# Substitutions in a minibinder designed against a limpet CARD domain-containing protein

The target was a CARD domain-containing protein from Patella caerulea.

Target sequence: MSCTSGVYKRVVCGRMREPDYSEIWIPNNENLVKNFKYRLGEVMGRLFQGFVISDDDVTTIKRISLTDNVDAARKLVEILPERGEDVLRRIIKALQPEYDIANILDQQLKELMGNVTV

Starting binder sequence: MSSMSKEEAREEYRKLMEEIEKKEPKDKKFINMLWYFVLYYVAQGDLEKAVELLKKGVKNLEELYKALEELEEKIEKFFGLQ

Co-folded model of the target and the binder:
């Protein structure tokens, strides 16, 4: 029986360690912005219905989009890490299978959370 | 007064959008604009209005296209689209 188990946690006998999600967020930032700016309505809609962002978040992004769609996408990507510990899982579910970036995030999340065999 | 919670509305949007995407899976511009349509009502606090229109679209996509055409200018202005 393993000491601990979870999709988002590294299994360490004796003591649980929290994953460093910045290992996913930082390298993917530019790709997320590029993917999101292209289809911002759909991205926001999918993230809203997937419980990733709130209606207040929609309003915040909408205000920025009035002046700069790329900055709106950047703001959206900036707030995502703040939306809870399970947010990557919810983002992946909300965007699959339509967005290739979601598959990349899914693979990276599995590697972060699982016992890496490499 | 809407009796629908934000949580109930989100689930309805997910279900209804899935049904519409099955009918129109390759028109990415349409799907993108349809989400702006939903978000327009979400931002107005009119959660049930978007559900009602999506339900009509599931039954008859042409009515949804007509609704989008009627609101397109408002939505584009609201979100700063061009």
């Amino acid at each position: 029986m393993s000491c601990t188990s979870g999709v988002y946690k590294r299994v360490v006998c004796g003591r649980m360690r929290e994953p460093d999600y910045s290992e996913i967020w930082i390298p993917n930032n530019e790709n997320l912005v590029k993917n999101f700016k292209y289809r911002l309505g759909e991205v926001m809609g999918r993230l809203f219905q997937g419980f990733v962002i709130s209606d207040d978040d929609v309003t915040t992004i909408k205000r920025i989009s009035l002046t700069d769609n790329v900055d709106a996408a950047r703001k959206l990507v900036e707030i995502l890490p703040e939306r809870g510990e399970d947010v990557l899982r919810r983002i992946i579910k909300a965007l699959q299978p339509e967005y290739d970036i979601a598959n990349i995030l899914d693979q990276q999340l599995k590697e972060l959370m699982g016992n890496v065999t490499v | 007064m809407s009796s629908m919670s934000k949580e109930e509305a989100r689930e309805e949007y997910r279900k209804l959008m899935e049904e519409i995407e099955k009918k129109e899976p390759k028109d990415k511009k349409f799907i993108n604009m349809l989400w702006y349509f939903v978000l327009y009502y979400v931002a107005q606090g009119d959660l049930e209005k978007a559900v009602e229109l999506l339900k009509k679209g599931v039954k008859n996509l042409e009515e949804l296209y007509k609704a989008l055409e009627e609101l397109e200018e408002k939505i584009e202005k609201f979100f700063g689209l061009q």

All structures and effects on binding described here were computational predictions, and none was measured.

## Design 1: Asn32 to Glu

In the presence of Asn32 to Glu, predicted binding was greatly diminished relative to the starting binder, the initial parent. Asn32, in binder helix 2, had rested against target Arg39 and hydrogen-bonded to the backbone of target Gly41 and Glu42. The variant could not be placed reliably. Glutamate lacks the amide hydrogen-bond donor and may also have been repelled by Glu42.

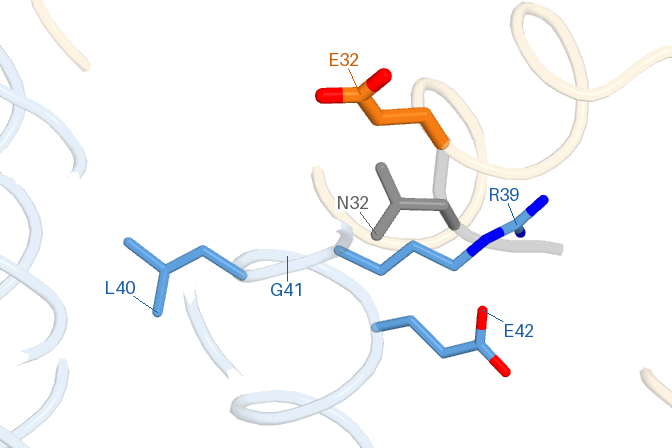
Asn32 to Glu beside target Arg39, Leu40, Gly41 and Glu42, with the old side chain gray, the new one orange and target residues blue. Only one of the repeated predictions is pictured each time, with dashes for its possible hydrogen bonds; the text follows the consensus of the predictions, so the two can differ.

## Design 2: Leu39 to Asn

The Leu39 to Asn variant was severely impaired in predicted binding. From binder helix 2, leucine had covered a nonpolar patch formed by target Met44, Gly45, Phe48 and Val58. No dependable complex emerged with asparagine, whose polar amide probably suited this hydrophobic surface poorly.

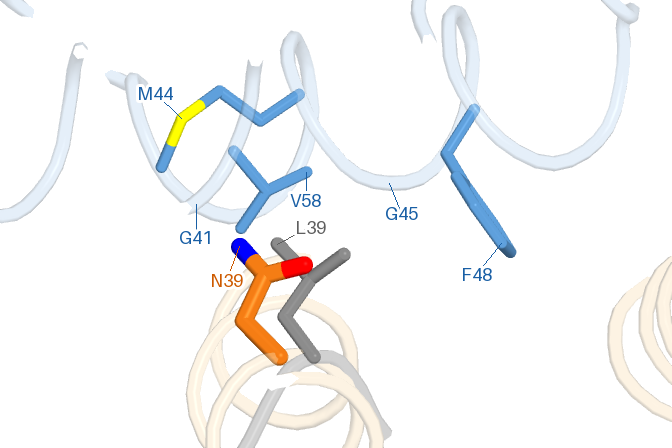
Leu39 to Asn, overlaid on the parent's pose, with target Gly41, Met44, Gly45, Phe48 and Val58.

## Design 3: Arg10 to Lys

Introducing Arg10 to Lys sharply lowered predicted binding. In binder helix 1, arginine had lain against target Phe48, Gln49 and Phe51 and hydrogen-bonded to the Ile53 backbone. The variant's position on the target was uncertain. Because lysine preserved the charge, the site probably depended on arginine's flat guanidinium group, which can both stack against rings and donate hydrogen bonds.

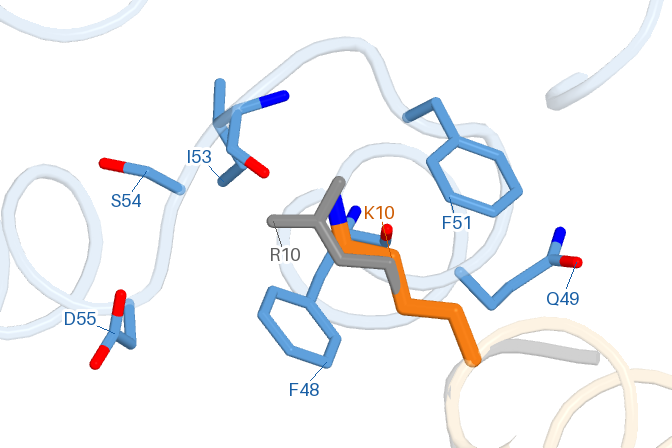
Arg10 to Lys, overlaid on the parent's pose, with target Phe48, Gln49, Phe51, Ile53 and Asp55.

## Design 4: Phe78 to Leu

With Phe78 to Leu, the binder was predicted to engage the target far less readily. Phe78, in binder helix 4, had leaned against target Lys62, and the variant yielded no trustworthy arrangement. An aromatic face can accommodate both the hydrocarbon stem and the charge of lysine, so hydrophobicity alone may have been insufficient.

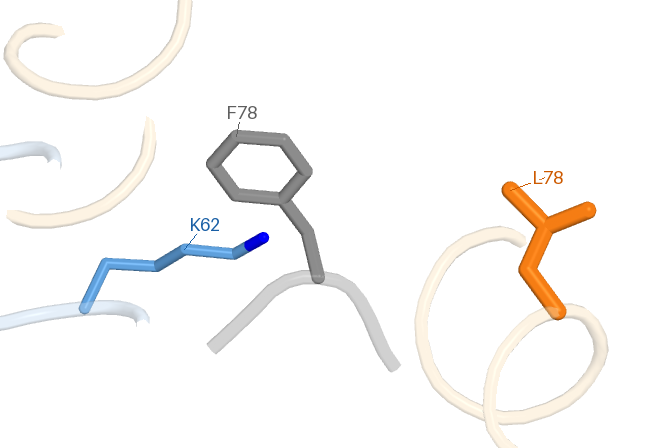
Phe78 to Leu, overlaid on the parent's pose, with target Lys62.

## Design 5: Phe78 to Ala

When Phe78 to Ala was made, the binder was expected to bind much worse. Again, the model settled on no reliable complex. Alanine left only a methyl group in place of the ring that had met target Lys62, consistent with a need for a broad aromatic surface.

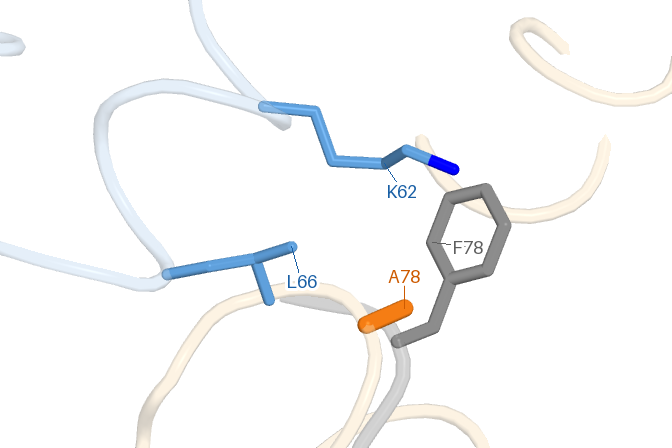
Phe78 to Ala with target Lys62 and Leu66.

## Design 6: Tyr36 to Glu

Versus the parent, the Tyr36 to Glu variant was predicted to be a much weaker binder. In binder helix 2, glutamate retained tyrosine's contact and backbone hydrogen bond with target Gly41 and added a salt bridge to target Lys62. Binder Leu39, Val42 and Phe79 also gained contacts.

However, binder Phe78 left Lys62, Phe79 lost its backbone hydrogen bond to target Ser65, and Glu7 left target Phe51. The salt bridge may have competed with Phe78 for the lysine, and the gains apparently did not offset the losses.

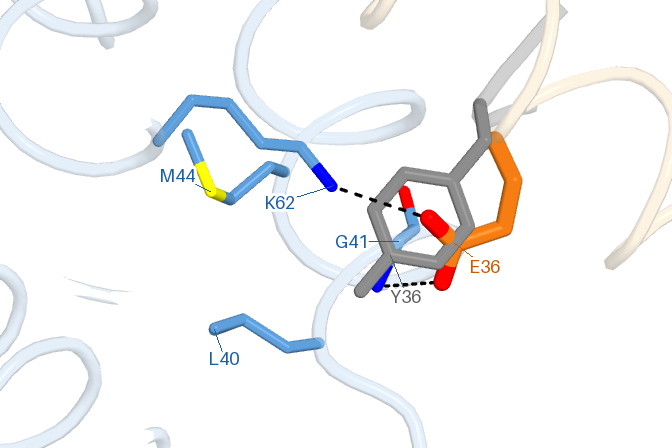
Tyr36 to Glu with target Leu40, Gly41, Met44 and Lys62.

## Design 7: Asn32 to Gly

In the presence of Asn32 to Gly, modelled binding fell steeply, and no credible pose was obtained. Glycine removed the side chain that had met target Arg39 and the Gly41 and Glu42 backbone, and may also have loosened the helix. Since it added no charge, the missing amide was a plausible cause shared with the glutamate variant.

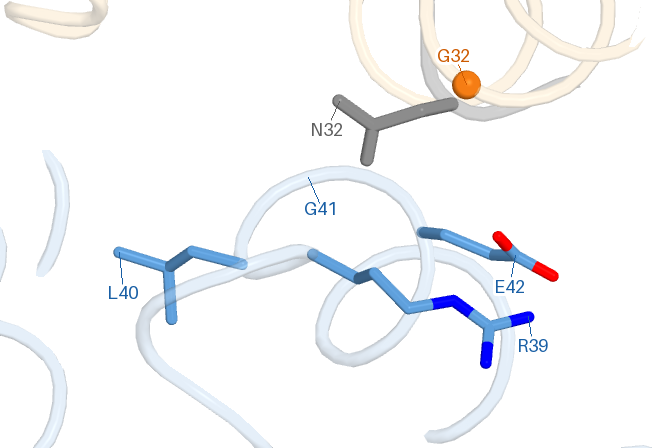
Asn32 to Gly with target Arg39, Leu40, Gly41 and Glu42.

## Design 8: Trp35 to His

Predicted binding of the Trp35 to His variant was improved, and it became the parent. In binder helix 2, histidine kept tryptophan's contacts with target Gly41, Glu42 and Gly45 but no longer reached Arg46 or Gln49. Binder Tyr13 gained contacts with Gly45 and Gln49, and binder Leu47 with target Phe48.

The smaller ring may have let neighboring side chains settle closer to the target helix. This benefit appeared to outweigh the loss of binder Lys6's salt bridge to target Asp55 and binder Arg10's contact with Gln49.

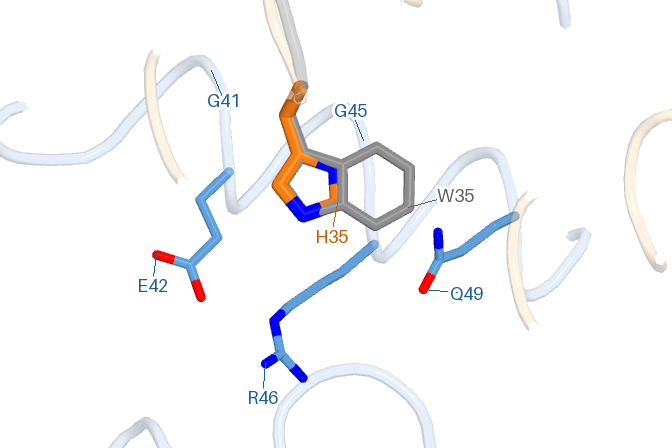
Trp35 to His with target Gly41, Glu42, Gly45, Arg46 and Gln49.

## Design 9: Asn32 to Glu

Introducing Asn32 to Glu into the His35 parent greatly lowered predicted binding. Glu32 lost asparagine's backbone hydrogen bonds and its contact with target Arg39, and lay against the like-charged target Glu42. Binder Ile31 left Glu42, and His35 left target Gly41. The pose supported the inference that a lost donor and charge repulsion both contributed.

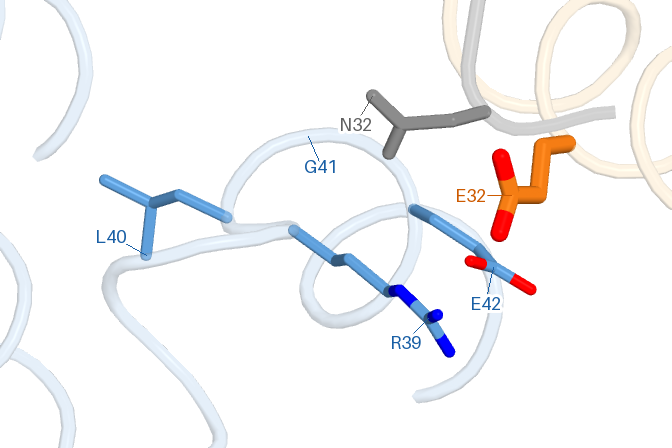
Asn32 to Glu in the His35 background, with target Arg39, Leu40, Gly41 and Glu42.

## Design 10: Arg14 to Phe

With Arg14 to Phe, the binder was expected to associate much less readily. Both side chains, projecting from binder helix 1, touched target Gln49, and binder Glu11 gained a contact with target Phe51. These contacts did not explain the decline, although losing a charged, flexible residue beside a polar partner may have mattered.

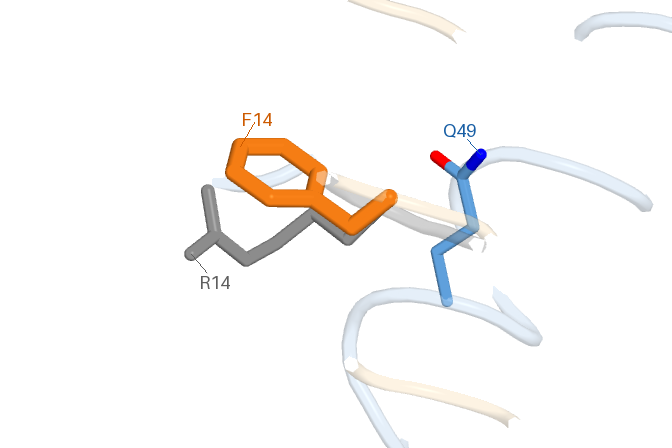
Arg14 to Phe with target Gln49.

## Design 11: Phe79 to Glu

When Phe79 to Glu was made, the binder was predicted to bind far worse. Phe79, in binder helix 4, had rested against target Lys62 while its backbone hydrogen-bonded to target Ser65. The variant could not be positioned with confidence. Although glutamate could in principle pair with lysine, the site seemed to favor a large nonpolar ring.

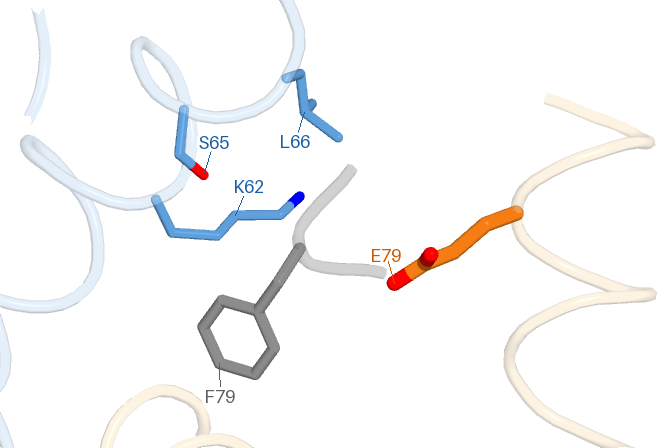
Phe79 to Glu, overlaid on the parent's pose, with target Lys62, Ser65 and Leu66.

## Design 12: Tyr13 to Thr

Versus the parent, the Tyr13 to Thr variant was predicted to be the weaker binder. From binder helix 1, tyrosine had spanned target Gly45, Phe48 and Gln49, whereas threonine reached only Gln49. Binder His35 gained a hydrogen bond to Gln49, but Asn32 lost its contact with target Arg39 and its bond to the Gly41 backbone. The shorter side chain probably left the site underfilled.

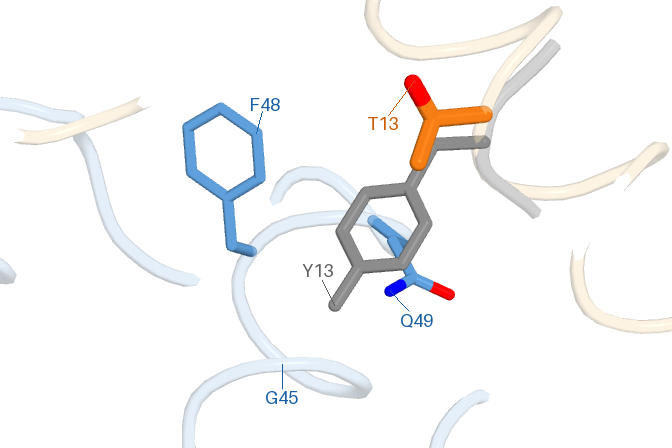
Tyr13 to Thr with target Gly45, Phe48 and Gln49.

## Design 13: Leu47 to Lys

In the presence of Leu47 to Lys, predicted binding was diminished. Leucine, in binder helix 3, had touched target Phe48, whereas lysine made no lasting contact with the target. Binder Lys6 and Arg10 gained salt bridges to target Asp55, but Glu7 left target Phe51. The added ion pairs apparently did not compensate for the lost nonpolar packing.

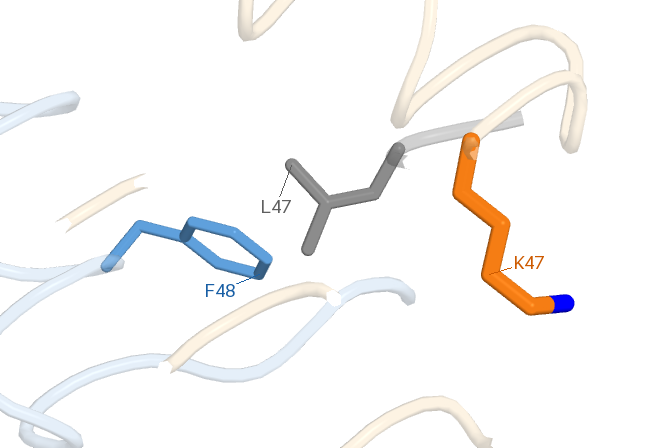
Leu47 to Lys with target Phe48.

## Design 14: Ala43 to Leu

The Ala43 to Leu variant was improved in predicted binding and became the parent, retaining His35. Alanine, in binder helix 2, had only grazed target Thr59, whereas leucine reached Asp55, Val58, Thr59 and Lys62. Binder Leu39 also gained contact with target Phe48, while Val42 left Asp55. Leucine probably filled vacant space against Val58 and the nonpolar portions of its neighbors.

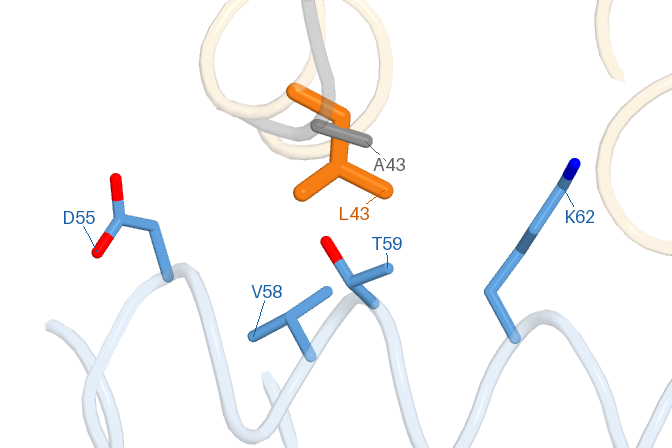
Ala43 to Leu with target Asp55, Val58, Thr59 and Lys62.

## Design 15: Asn32 to Glu

Introducing Asn32 to Glu into the His35 and Leu43 parent lowered predicted binding substantially. The backbone hydrogen bonds and the contact with target Arg39 again disappeared, leaving the carboxylate near target Glu42. Neither the added packing of Leu43 nor a restored salt bridge between binder Lys6 and target Asp55 appeared to offset this mismatch.

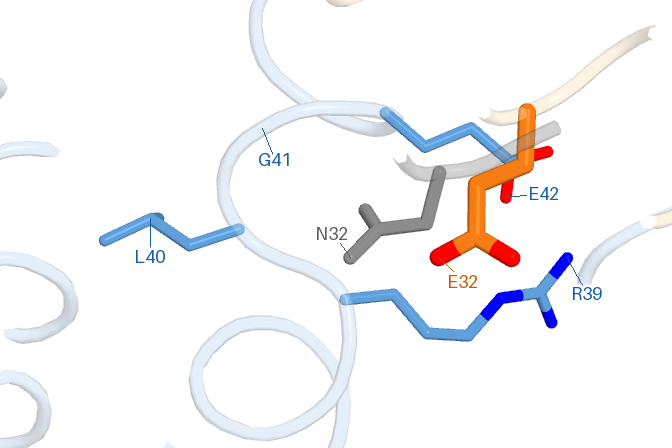
Asn32 to Glu in the His35 and Leu43 background, with target Arg39, Leu40, Gly41 and Glu42.

## Design 16: Glu7 to Ala

With Glu7 to Ala, the binder was predicted to recognize the target far less readily. Glu7, in binder helix 1, had lain against target Phe51, a contact that alanine did not sustain. Binder Tyr13 also left target Gly45. Glutamate's length may have helped seat this helix against the target loop.

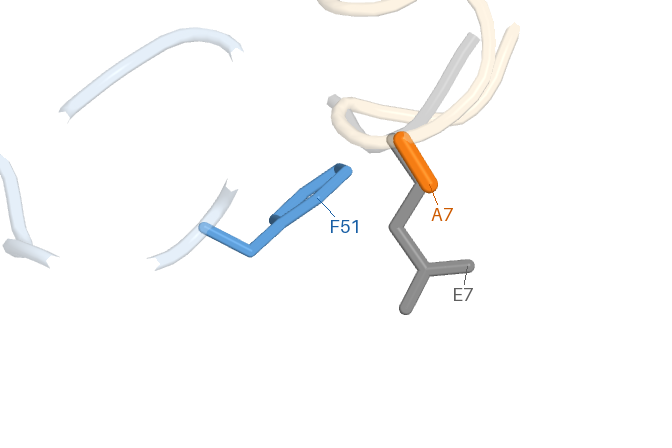
Glu7 to Ala with target Phe51.

## Design 17: Tyr65 to Arg

When Tyr65 to Arg was made, the binder was expected to bind worse. Neither residue at this position in binder helix 4 touched the target consistently. Nevertheless, binder Leu39 lost contact with target Phe48, and Leu43 with target Asp55. The effect was presumably indirect, perhaps arising from altered packing between the binder's own helices.

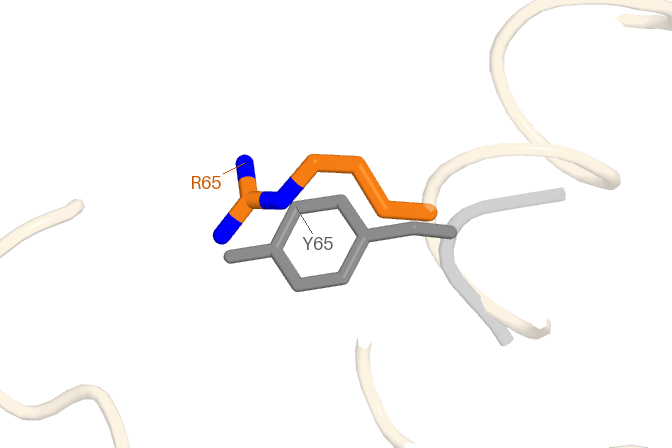
Tyr65 to Arg, with no target residue near enough to be drawn.

## Design 18: Phe78 to Gln

Versus the parent, the Phe78 to Gln variant was predicted to be a far weaker binder. Glutamine did not maintain the contact with target Lys62, and binder Leu43 left target Asp55. Together with the leucine and alanine variants, this suggested that the aromatic ring itself was important.

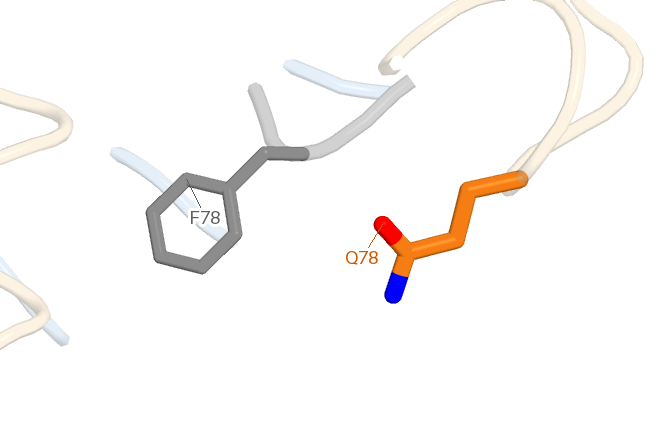
Phe78 to Gln, with the parent overlaid on the variant's pose and no target residue near enough to be drawn.

## Best design and preferences of the target

The best design combined Trp35 to His with Ala43 to Leu. Its predicted binding was far better than that of the starting binder, and its interface was modelled with confidence.

Best binder sequence: MSSMSKEEAREEYRKLMEEIEKKEPKDKKFINMLHYFVLYYVLQGDLEKAVELLKKGVKNLEELYKALEELEEKIEKFFGLQ

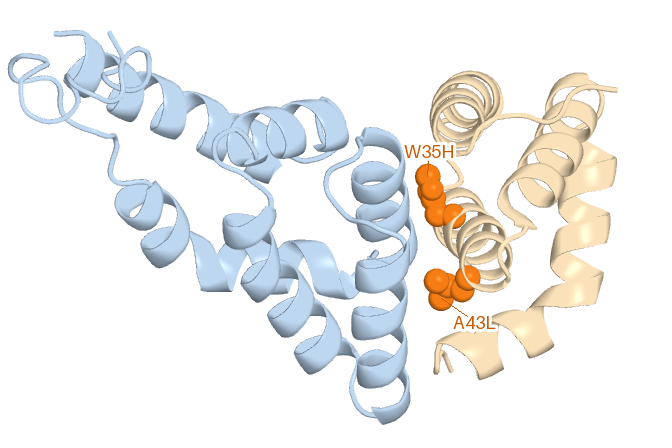
The whole final complex, with the target pale blue, the binder pale orange and the substituted His35 and Leu43 side chains as orange spheres.

The predictions favored hydrophobic coverage of the target surface around Met44, Gly45, Phe48 and Val58, supplied by binder Leu39, Leu43, Leu47 and Tyr13. Size had to suit the site: leucine was preferred to alanine at position 43, but histidine to tryptophan at position 35.

Around this center, the predictions favored the neutral amide of binder Asn32 against the target backbone at Gly41 and Glu42, with Tyr36 alongside. At the target's Phe51 and Ile53 loop, they favored arginine at binder position 10 and the reach of Glu7, with Arg14 beside target Gln49. Target Lys62 was best matched by the aromatic rings of binder Phe78 and Phe79.

The predictions disfavored negative charge at binder position 32, polar replacements over the hydrophobic patch, and loss of the rings at positions 13, 36, 65, 78 and 79. New salt bridges did not rescue designs that gave up packing or backbone hydrogen bonds.